The target was an HTH arsR-type domain-containing protein from Nitrososphaera.

Target sequence, possibly a single domain: MKGTLDSITASSKWIEQTLSSKVRIRILVFLAANRGRAFSRYKISSATNVSAKEVSKHMKILVEAKLVKTVSGGVMLYSFDEGELALLFAEFLRRCVS

Starting nanobody (VHH), numbered sequentially along the chain: QVQLVESGGGLVQAGGSLRLSCAASGSTFVIDRSGWYRQAPGKERELVAAIENDGTINYADSVKGRFTISRDNAKNTVYLQMNSLKPEDTAVYYCNFKVFIPDGGEYRRGEYWGKGTPVTVSS

In silico complex, binder last:
């Protein structure tokens, strides 16, 4: 990214937008711990004890952040993303518990 | 639980065209990603083209502008139109599907490969 100030500002906004909610982090951790699986919002809702409506709100943010991907085929599924950013984030989470 | 059937390979002269098809069948699944890889003798298998669930398409640099990937979701089929073929395109072409399969209220990942279809481009 060109312009060092613009890079730093963009990174700060991303962090504040993405990681500012305990509930959103709980959902994110659930998906990271279950990489290779995909879930409907209703299954995420029951697994994380978050209403399906709130799950949908958090999913929009996590998908925009490239930490979660959607997979459509008659139902909307969510899975932890497999892009470089998501994989680095999953490794970060793994090290936080060790 | 998912079977892939490839077709469309063969021998063609340089400058010619071929169209590969790959149909996936079996129990219920959701396609996450489908595409084509190739492997020439003595080389590693390389990505040729892939199409994501959301329609995003990626091509290897060596085939951009000559090859076109497309799909028919109703038939669970992916296609590769190969134009302006060159001798260096000679390889066995493999279709690949990454899918999610229902498993007890959630979906698990599956990955499936075709048996391969030889393509030979003569000069």
């Amino acid at each position: 990214m060109k312009g060092t100030l613009d890079s730093i500002t963009a990174s700060s906004k991303w962090i504040e937008q993405t990681l500012s909610s305990k509930v959103r982090i709980r959902i994110l951790v659930f998906l990271a711990a279950n990489r290779g699986r995909a879930f409907s919002r209703y299954k995420i809702s029951s697994a994380t004890n978050v209403s399906a409506k709130e799950v949908s709100k958090h999913m929009k943010i996590l998908v925009e952040a490239k930490l979660v991907k959607t997979v459509s085929g008659g139902v909307m599924l969510y899975s932890f993303d497999e892009g470089e950013l998501a994989l680095l984030f999953a490794e970060f989470l793994r090290r936080c518990v060790s | 639980q998912v079977q892939l059937v490839e077709s469309g390979g063969g021998l063609v002269q340089a400058g010619g065209s071929l169209r590969l098809s790959c149909a996936a069948s079996g129990s219920t699944f959701v396609i996450d990603r489908s595409g084509w890889y190739r492997q020439a003798p003595g080389k590693e298998r390389e990505l040729v083209a892939a199409i994501e669930n959301d329609g995003t398409i990626n091509y290897a640099d060596s085939v951009k502008g000559r090859f076109t990937i497309s799909r028919d979701n109703a038939k669970n089929t992916v296609y590769l139109q190969m134009n302006s073929l060159k001798p260096e395109d000679t390889a066995v072409y493999y279709c690949n599907f990454k899918v999610f399969i229902p498993d007890g209220g959630e979906y698990r990942r599956g990955e499936y490969w075709g048996k391969g279809t030889p393509v030979t481009v003569s000069s």

All structures were computer models, and their evaluation gave predictions of binding, not measurements.

## Variant 1

The replacement p.Asn53Gly was predicted to be severely damaging. In the parent, here the starting design, Asn53 of CDR2 lay against Val71 and Ser72 on a target strand and hydrogen-bonded to the Ser72 backbone. Glycine, having no side chain, made no stable contact, which suggested that this attachment mattered. The parent was kept.

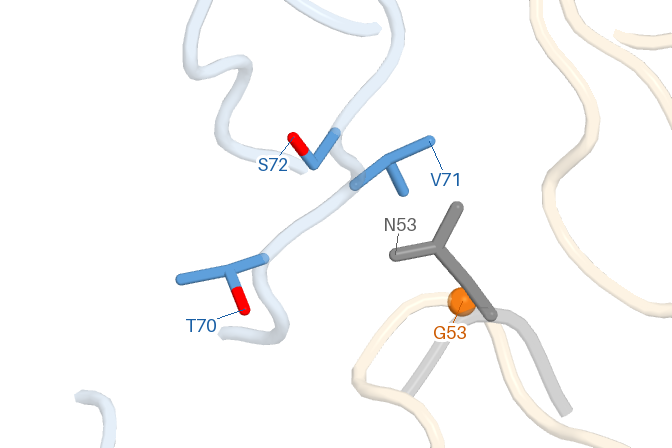
The p.Asn53Gly site near target Thr70, Val71 and Ser72, with the old side chain in gray, the new residue in orange and target residues in blue. Only one of the repeated predictions is pictured each time, with dashes for its possible hydrogen bonds; the text follows the consensus of the predictions, so the two can differ.

## Variant 2

The pair p.Phe100Ser/p.Arg109Lys scored far below the parent and was discarded. Both positions lay in CDR3. Phe100 had rested against target Arg37, Ala38 and Val71, while Arg109 had formed a backbone hydrogen bond with Gly36 and a salt bridge with Glu82. The variant could not be placed reliably on the target, so its contacts were unknown and neither replacement could be singled out.

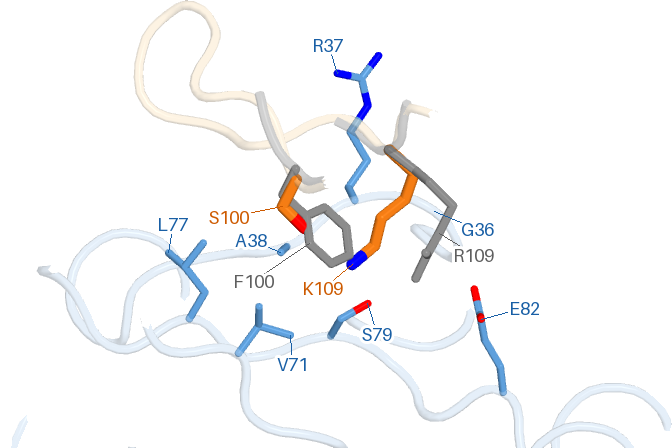
The p.Phe100Ser/p.Arg109Lys variant overlaid on the parent's pose, with target Gly36, Arg37, Ala38, Val71 and Glu82.

## Variant 3

For p.Asp32Asn/p.Asn53His, the predicted effect was strongly negative, and the parent stayed. Asp32 of CDR1 had formed a salt bridge with target Lys69 and touched Val71. Asparagine removed its charge, while histidine put a bulkier ring where Asn53 had met the Ser72 backbone. Either might have been responsible, and the modelled binding mode was too uncertain to interpret.

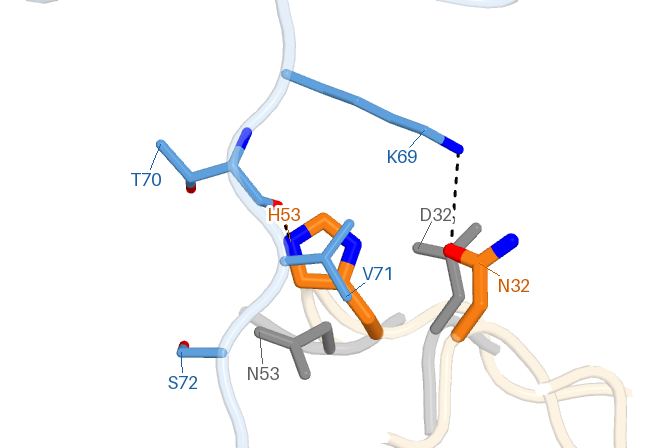
The p.Asp32Asn/p.Asn53His sites beside target Lys69, Thr70, Val71 and Ser72.

## Variant 4

On its own, p.Phe100Thr scored far below the parent and was dropped. Again, no dependable pose emerged. The phenyl ring had spanned target Arg37, Ala38 and Val71, and the small, polar threonine probably could not cover that surface. The same loss of bulk could have been enough to explain variant 2.

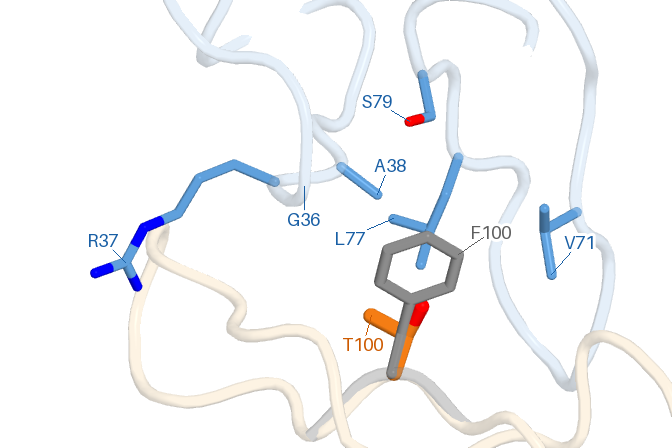
The p.Phe100Thr variant superimposed on the parent's pose, with target residues including Arg37, Ala38 and Val71.

## Variant 5

The combination p.Ser34Pro/p.Asn53Ser was predicted to be damaging and was not retained. Position 34 in CDR1 had no lasting target contact with either residue, although proline can restrict a backbone. Ser53 lost the asparagine's contacts with target Val71 and Ser72 and only grazed Lys69 and Thr70. Binder Val30 gained contact with Val71, evidently without making up the difference.

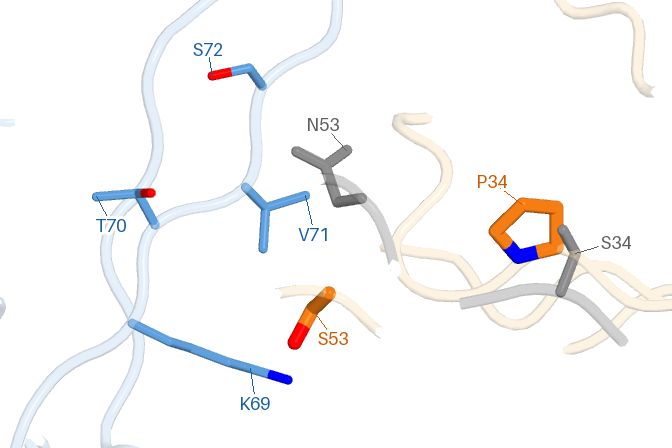
The p.Ser34Pro/p.Asn53Ser variant near target Lys69, Thr70, Val71 and Ser72.

## Variant 6

With p.Lys98Arg, the predicted effect was positive. Lys98 in CDR3 had not engaged the target consistently, whereas arginine formed a salt bridge with Glu82 in a target loop. Its longer reach and broad guanidinium group probably made this pairing possible, and the benefit apparently outweighed a close approach to the target's positive Lys69. This variant became the parent.

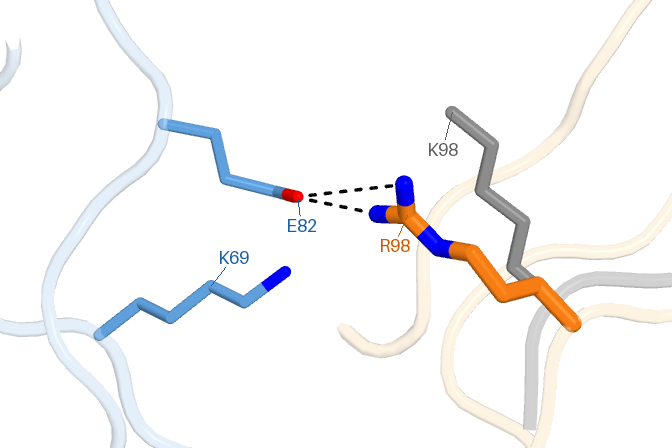
The p.Lys98Arg site with target Lys69 and Glu82.

## Variant 7

The replacement p.Gly105Tyr scored below the parent and was set aside. Gly105 in CDR3 had only brushed Lys43 on a target helix, while tyrosine packed against it. The added contact did not explain the decline. One possibility was that the loop needed glycine's backbone freedom here.

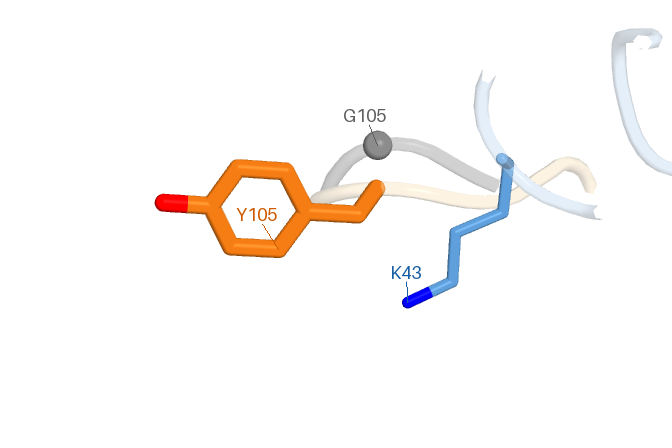
The p.Gly105Tyr site beside target Lys43.

## Variant 8

The CDR1 replacement p.Thr28Ser was predicted to be tolerated, scoring about level with the parent. Neither residue held a contact with the target, so removing a methyl group presumably mattered little. Thr28 was retained.

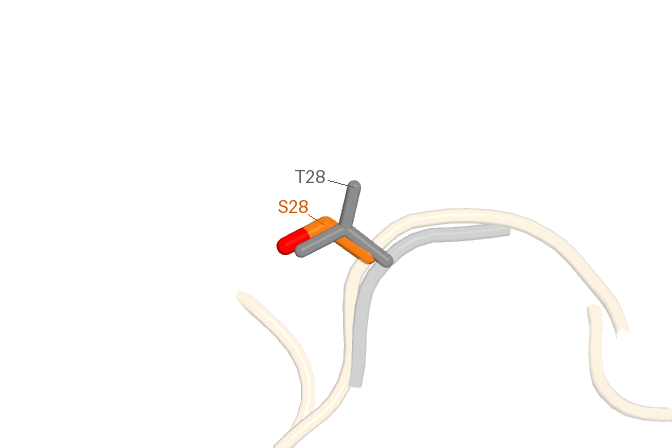
The p.Thr28Ser site, with no target residue close enough to draw.

## Variant 9

The replacement p.Glu106Gly was predicted to be advantageous. Glu106 in CDR3 had packed against target Arg37 and Phe39 and formed a salt bridge with Arg37, whereas glycine only skimmed these residues and Ala38. Elsewhere in the binder, Asp103 gained a hydrogen bond to Arg37 involving the backbone, and Val30 gained packing against target Leu77.

Removing the long side chain may have let the binder settle into a better fit. The lost salt bridge may also have been dispensable, since Asp103 already paired with Arg37. The variant was adopted as the parent.

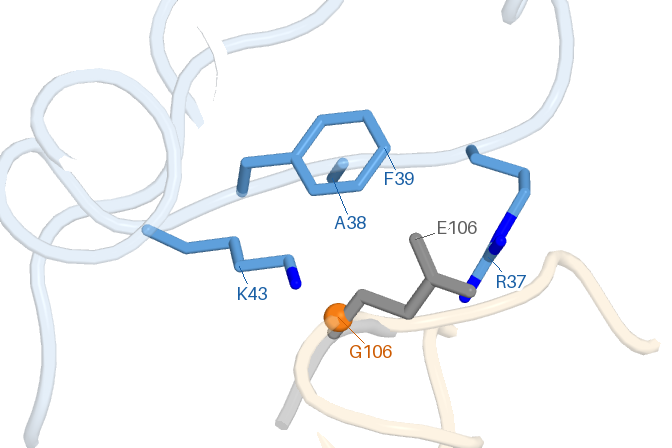
The p.Glu106Gly site with target Arg37, Ala38, Phe39 and Lys43.

## Variant 10

Repeated on the new parent, p.Thr28Ser had an essentially neutral predicted effect. Position 28 still made no stable target contact with either side chain, and the replacement was not carried forward.

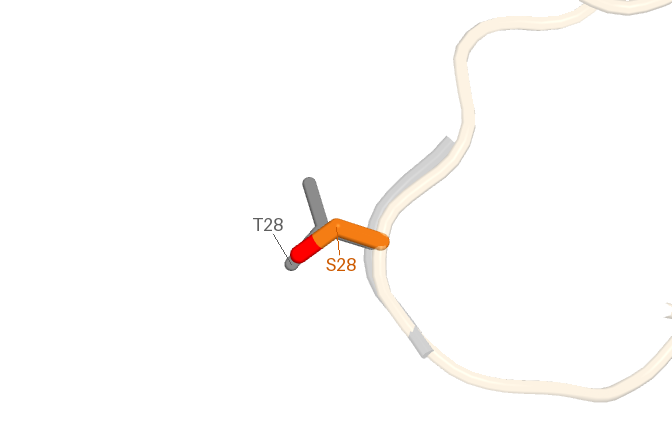
The p.Thr28Ser replacement in the new parent, with no target residue within drawing range.

## Variant 11

The CDR2 pair p.Asn53Ser/p.Thr56Ile scored below the parent and was discarded. Ser53 preserved packing against target Val71, but hydrogen-bonded to the backbone of Thr70 instead of Ser72. Position 56 stayed out of steady contact before and after. The shifted bond was the likelier cause, although this pair could not establish that.

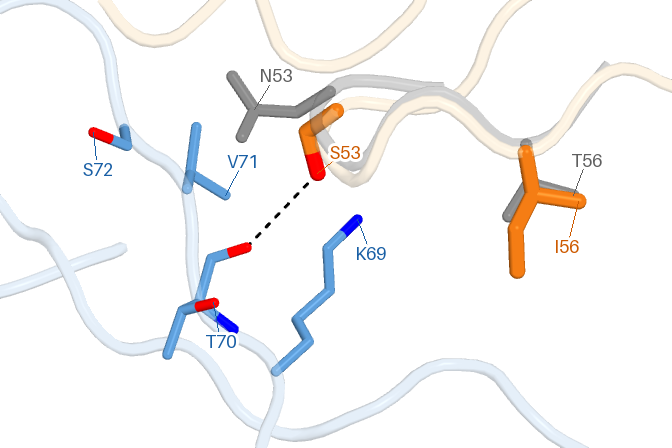
The p.Asn53Ser/p.Thr56Ile variant near target Lys69, Thr70, Val71 and Ser72.

## Variant 12

The replacement p.Ile31Thr scored about the same as the parent, which was kept. In CDR1, both isoleucine and threonine made only glancing contact with target Val71. A smaller, more polar side chain probably had little packing to lose.

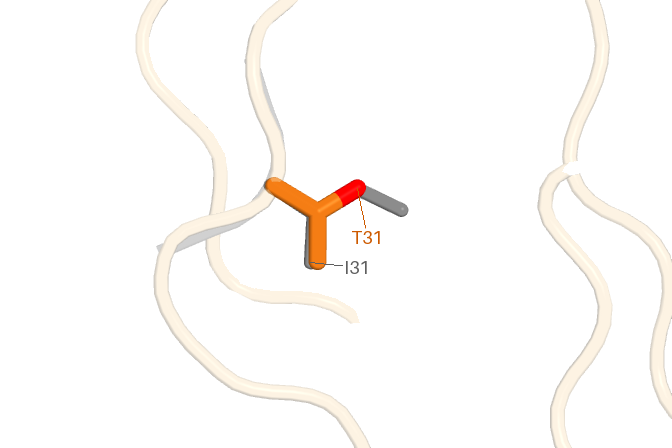
The p.Ile31Thr site, with no target residue near enough to be shown.

## Variant 13

Shortening a CDR2 side chain by a methyl group with p.Thr56Ser was predicted to be tolerated, with no clear gain. Neither residue engaged the target steadily, consistent with a position outside the interface. Thr56 remained.

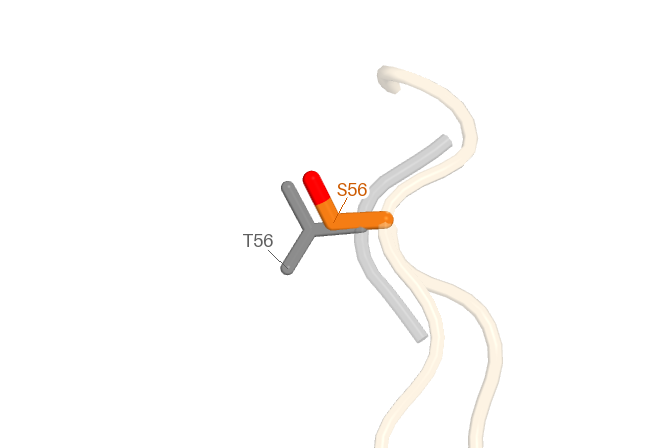
The p.Thr56Ser site, with no target residue close enough to appear.

## Variant 14

The predicted effect of p.Val30His was strongly negative. Val30 in CDR1 had packed against target Val71 and Leu77, a nonpolar patch well suited to a compact aliphatic side chain. Histidine kept the Leu77 contact but lost Val71, probably because its larger, polar ring fitted poorly. A new hydrogen bond from binder Asn53 to target Ser72 did not compensate, and the parent was kept.

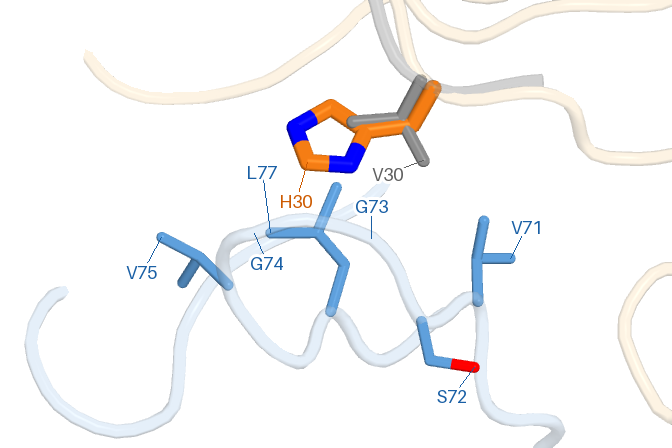
The p.Val30His site with target Val71, Ser72, Gly73, Gly74, Val75 and Leu77.

## Variant 15

Tested alone, p.Asn53Ser was predicted to be damaging and was not adopted. Serine again kept the packing on target Val71 and exchanged the Ser72 backbone bond for one to Thr70. The variant lost ground even though binder Arg109 no longer sat close to the like-charged target Lys69. Serine thus appeared too short to reproduce the asparagine's bond, and could account for variant 11 without any effect from position 56.

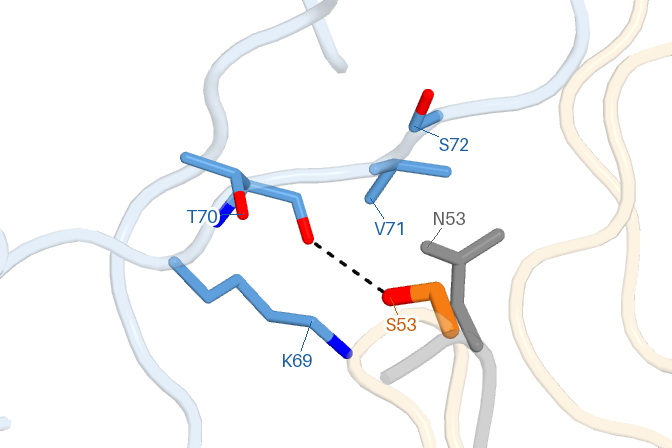
The p.Asn53Ser site beside target Lys69, Thr70, Val71 and Ser72.

## Variant 16

The CDR3 pair p.Gly106Ser/p.Gly110Val scored above the parent. Where Gly106 had made only faint contacts, serine hydrogen-bonded to target Arg37 and packed against Phe39. It may have been small enough to fit where glutamate had been less favorable, while still offering a polar group. Position 110 had no stable target contact with either residue, but valine could have stiffened the loop, so the gain could not be assigned to serine alone. Both replacements entered the parent.

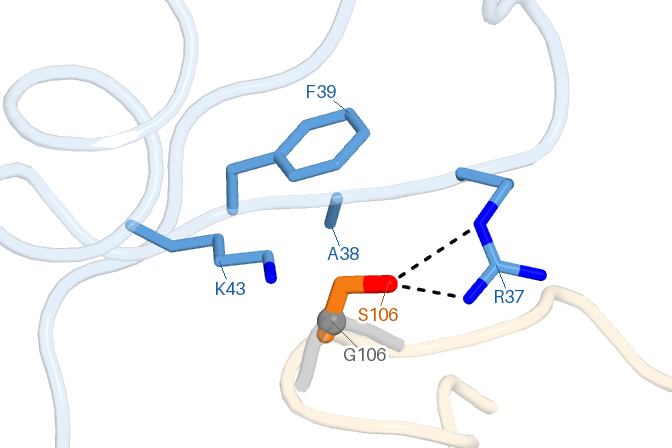
Position 106 of the p.Gly106Ser/p.Gly110Val variant, with target Arg37, Ala38, Phe39 and Lys43.

## Variant 17

For p.Asn53Ser/p.Ser106Gly, the predicted effect was negative, and the parent stood. Ser53 still lay against target Val71 but lacked the bond to Ser72. Gly106 gave up the hydrogen bond to Arg37 and only brushed Ala38 and Phe39. Because p.Asn53Ser had been unfavorable by itself, this result did not reveal how much Ser106 contributed.

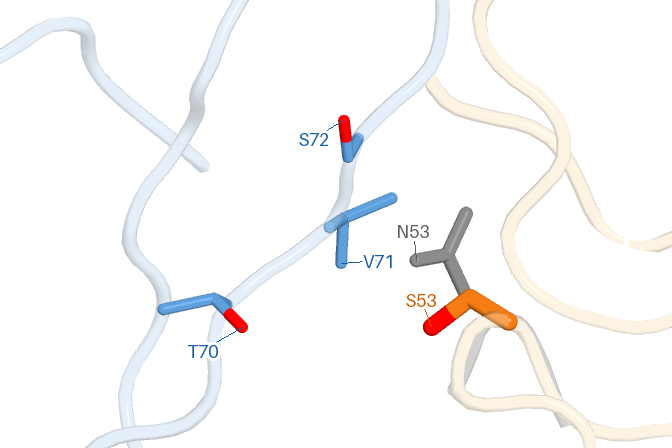
Position 53 of the p.Asn53Ser/p.Ser106Gly variant, with target Thr70, Val71 and Ser72.

## The resulting design

The best design was variant 16, which differed from the start by p.Lys98Arg/p.Glu106Ser/p.Gly110Val. It scored far above the starting nanobody, and its interface was modelled with confidence.

Final sequence: QVQLVESGGGLVQAGGSLRLSCAASGSTFVIDRSGWYRQAPGKERELVAAIENDGTINYADSVKGRFTISRDNAKNTVYLQMNSLKPEDTAVYYCNFRVFIPDGGSYRRVEYWGKGTPVTVSS

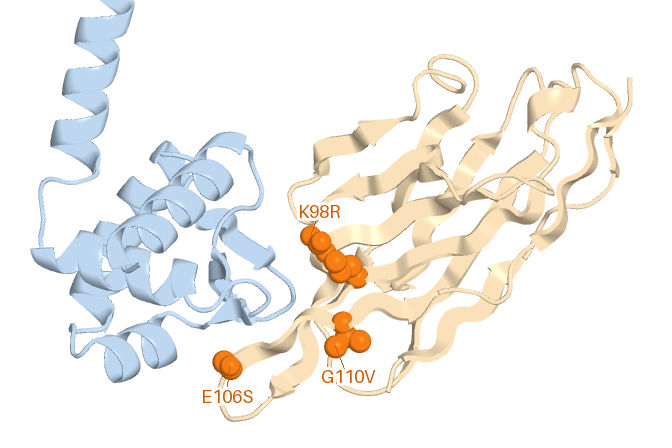
The final complex, with the target in pale blue, the binder in pale orange and side chains that differ from the start as orange spheres.

## What the predictions favored

On the target's strands, the predictions favored well-fitted nonpolar packing. Binder position 100 called for a large hydrophobic ring across Arg37, Ala38 and Val71, and position 30 for a compact aliphatic residue against Val71 and Leu77. Asparagine was preferred at 53, apparently for its reach to the Ser72 backbone. Tyr107, which was never varied, packed on target Ala38 and Leu77 and formed a backbone hydrogen bond with Ala38.

Around this packing, the modelled interface matched opposite charges: binder Asp32 with target Lys69, Asp103 with Arg37, and Arg98 and Arg109 with Glu82. Of these, only Arg98 was tested in isolation. Position 106 favored a small residue, with the best design pairing serine there with Val110. Conservative changes at 28 and 56, and threonine at 31, made little difference.

The choices predicted to be worth avoiding were small polar residues at 100, histidine at 30, glycine or serine at 53, tyrosine at 105 and glutamate at 106. The last two showed that extra packing, or even a salt bridge, did not by itself improve predicted binding.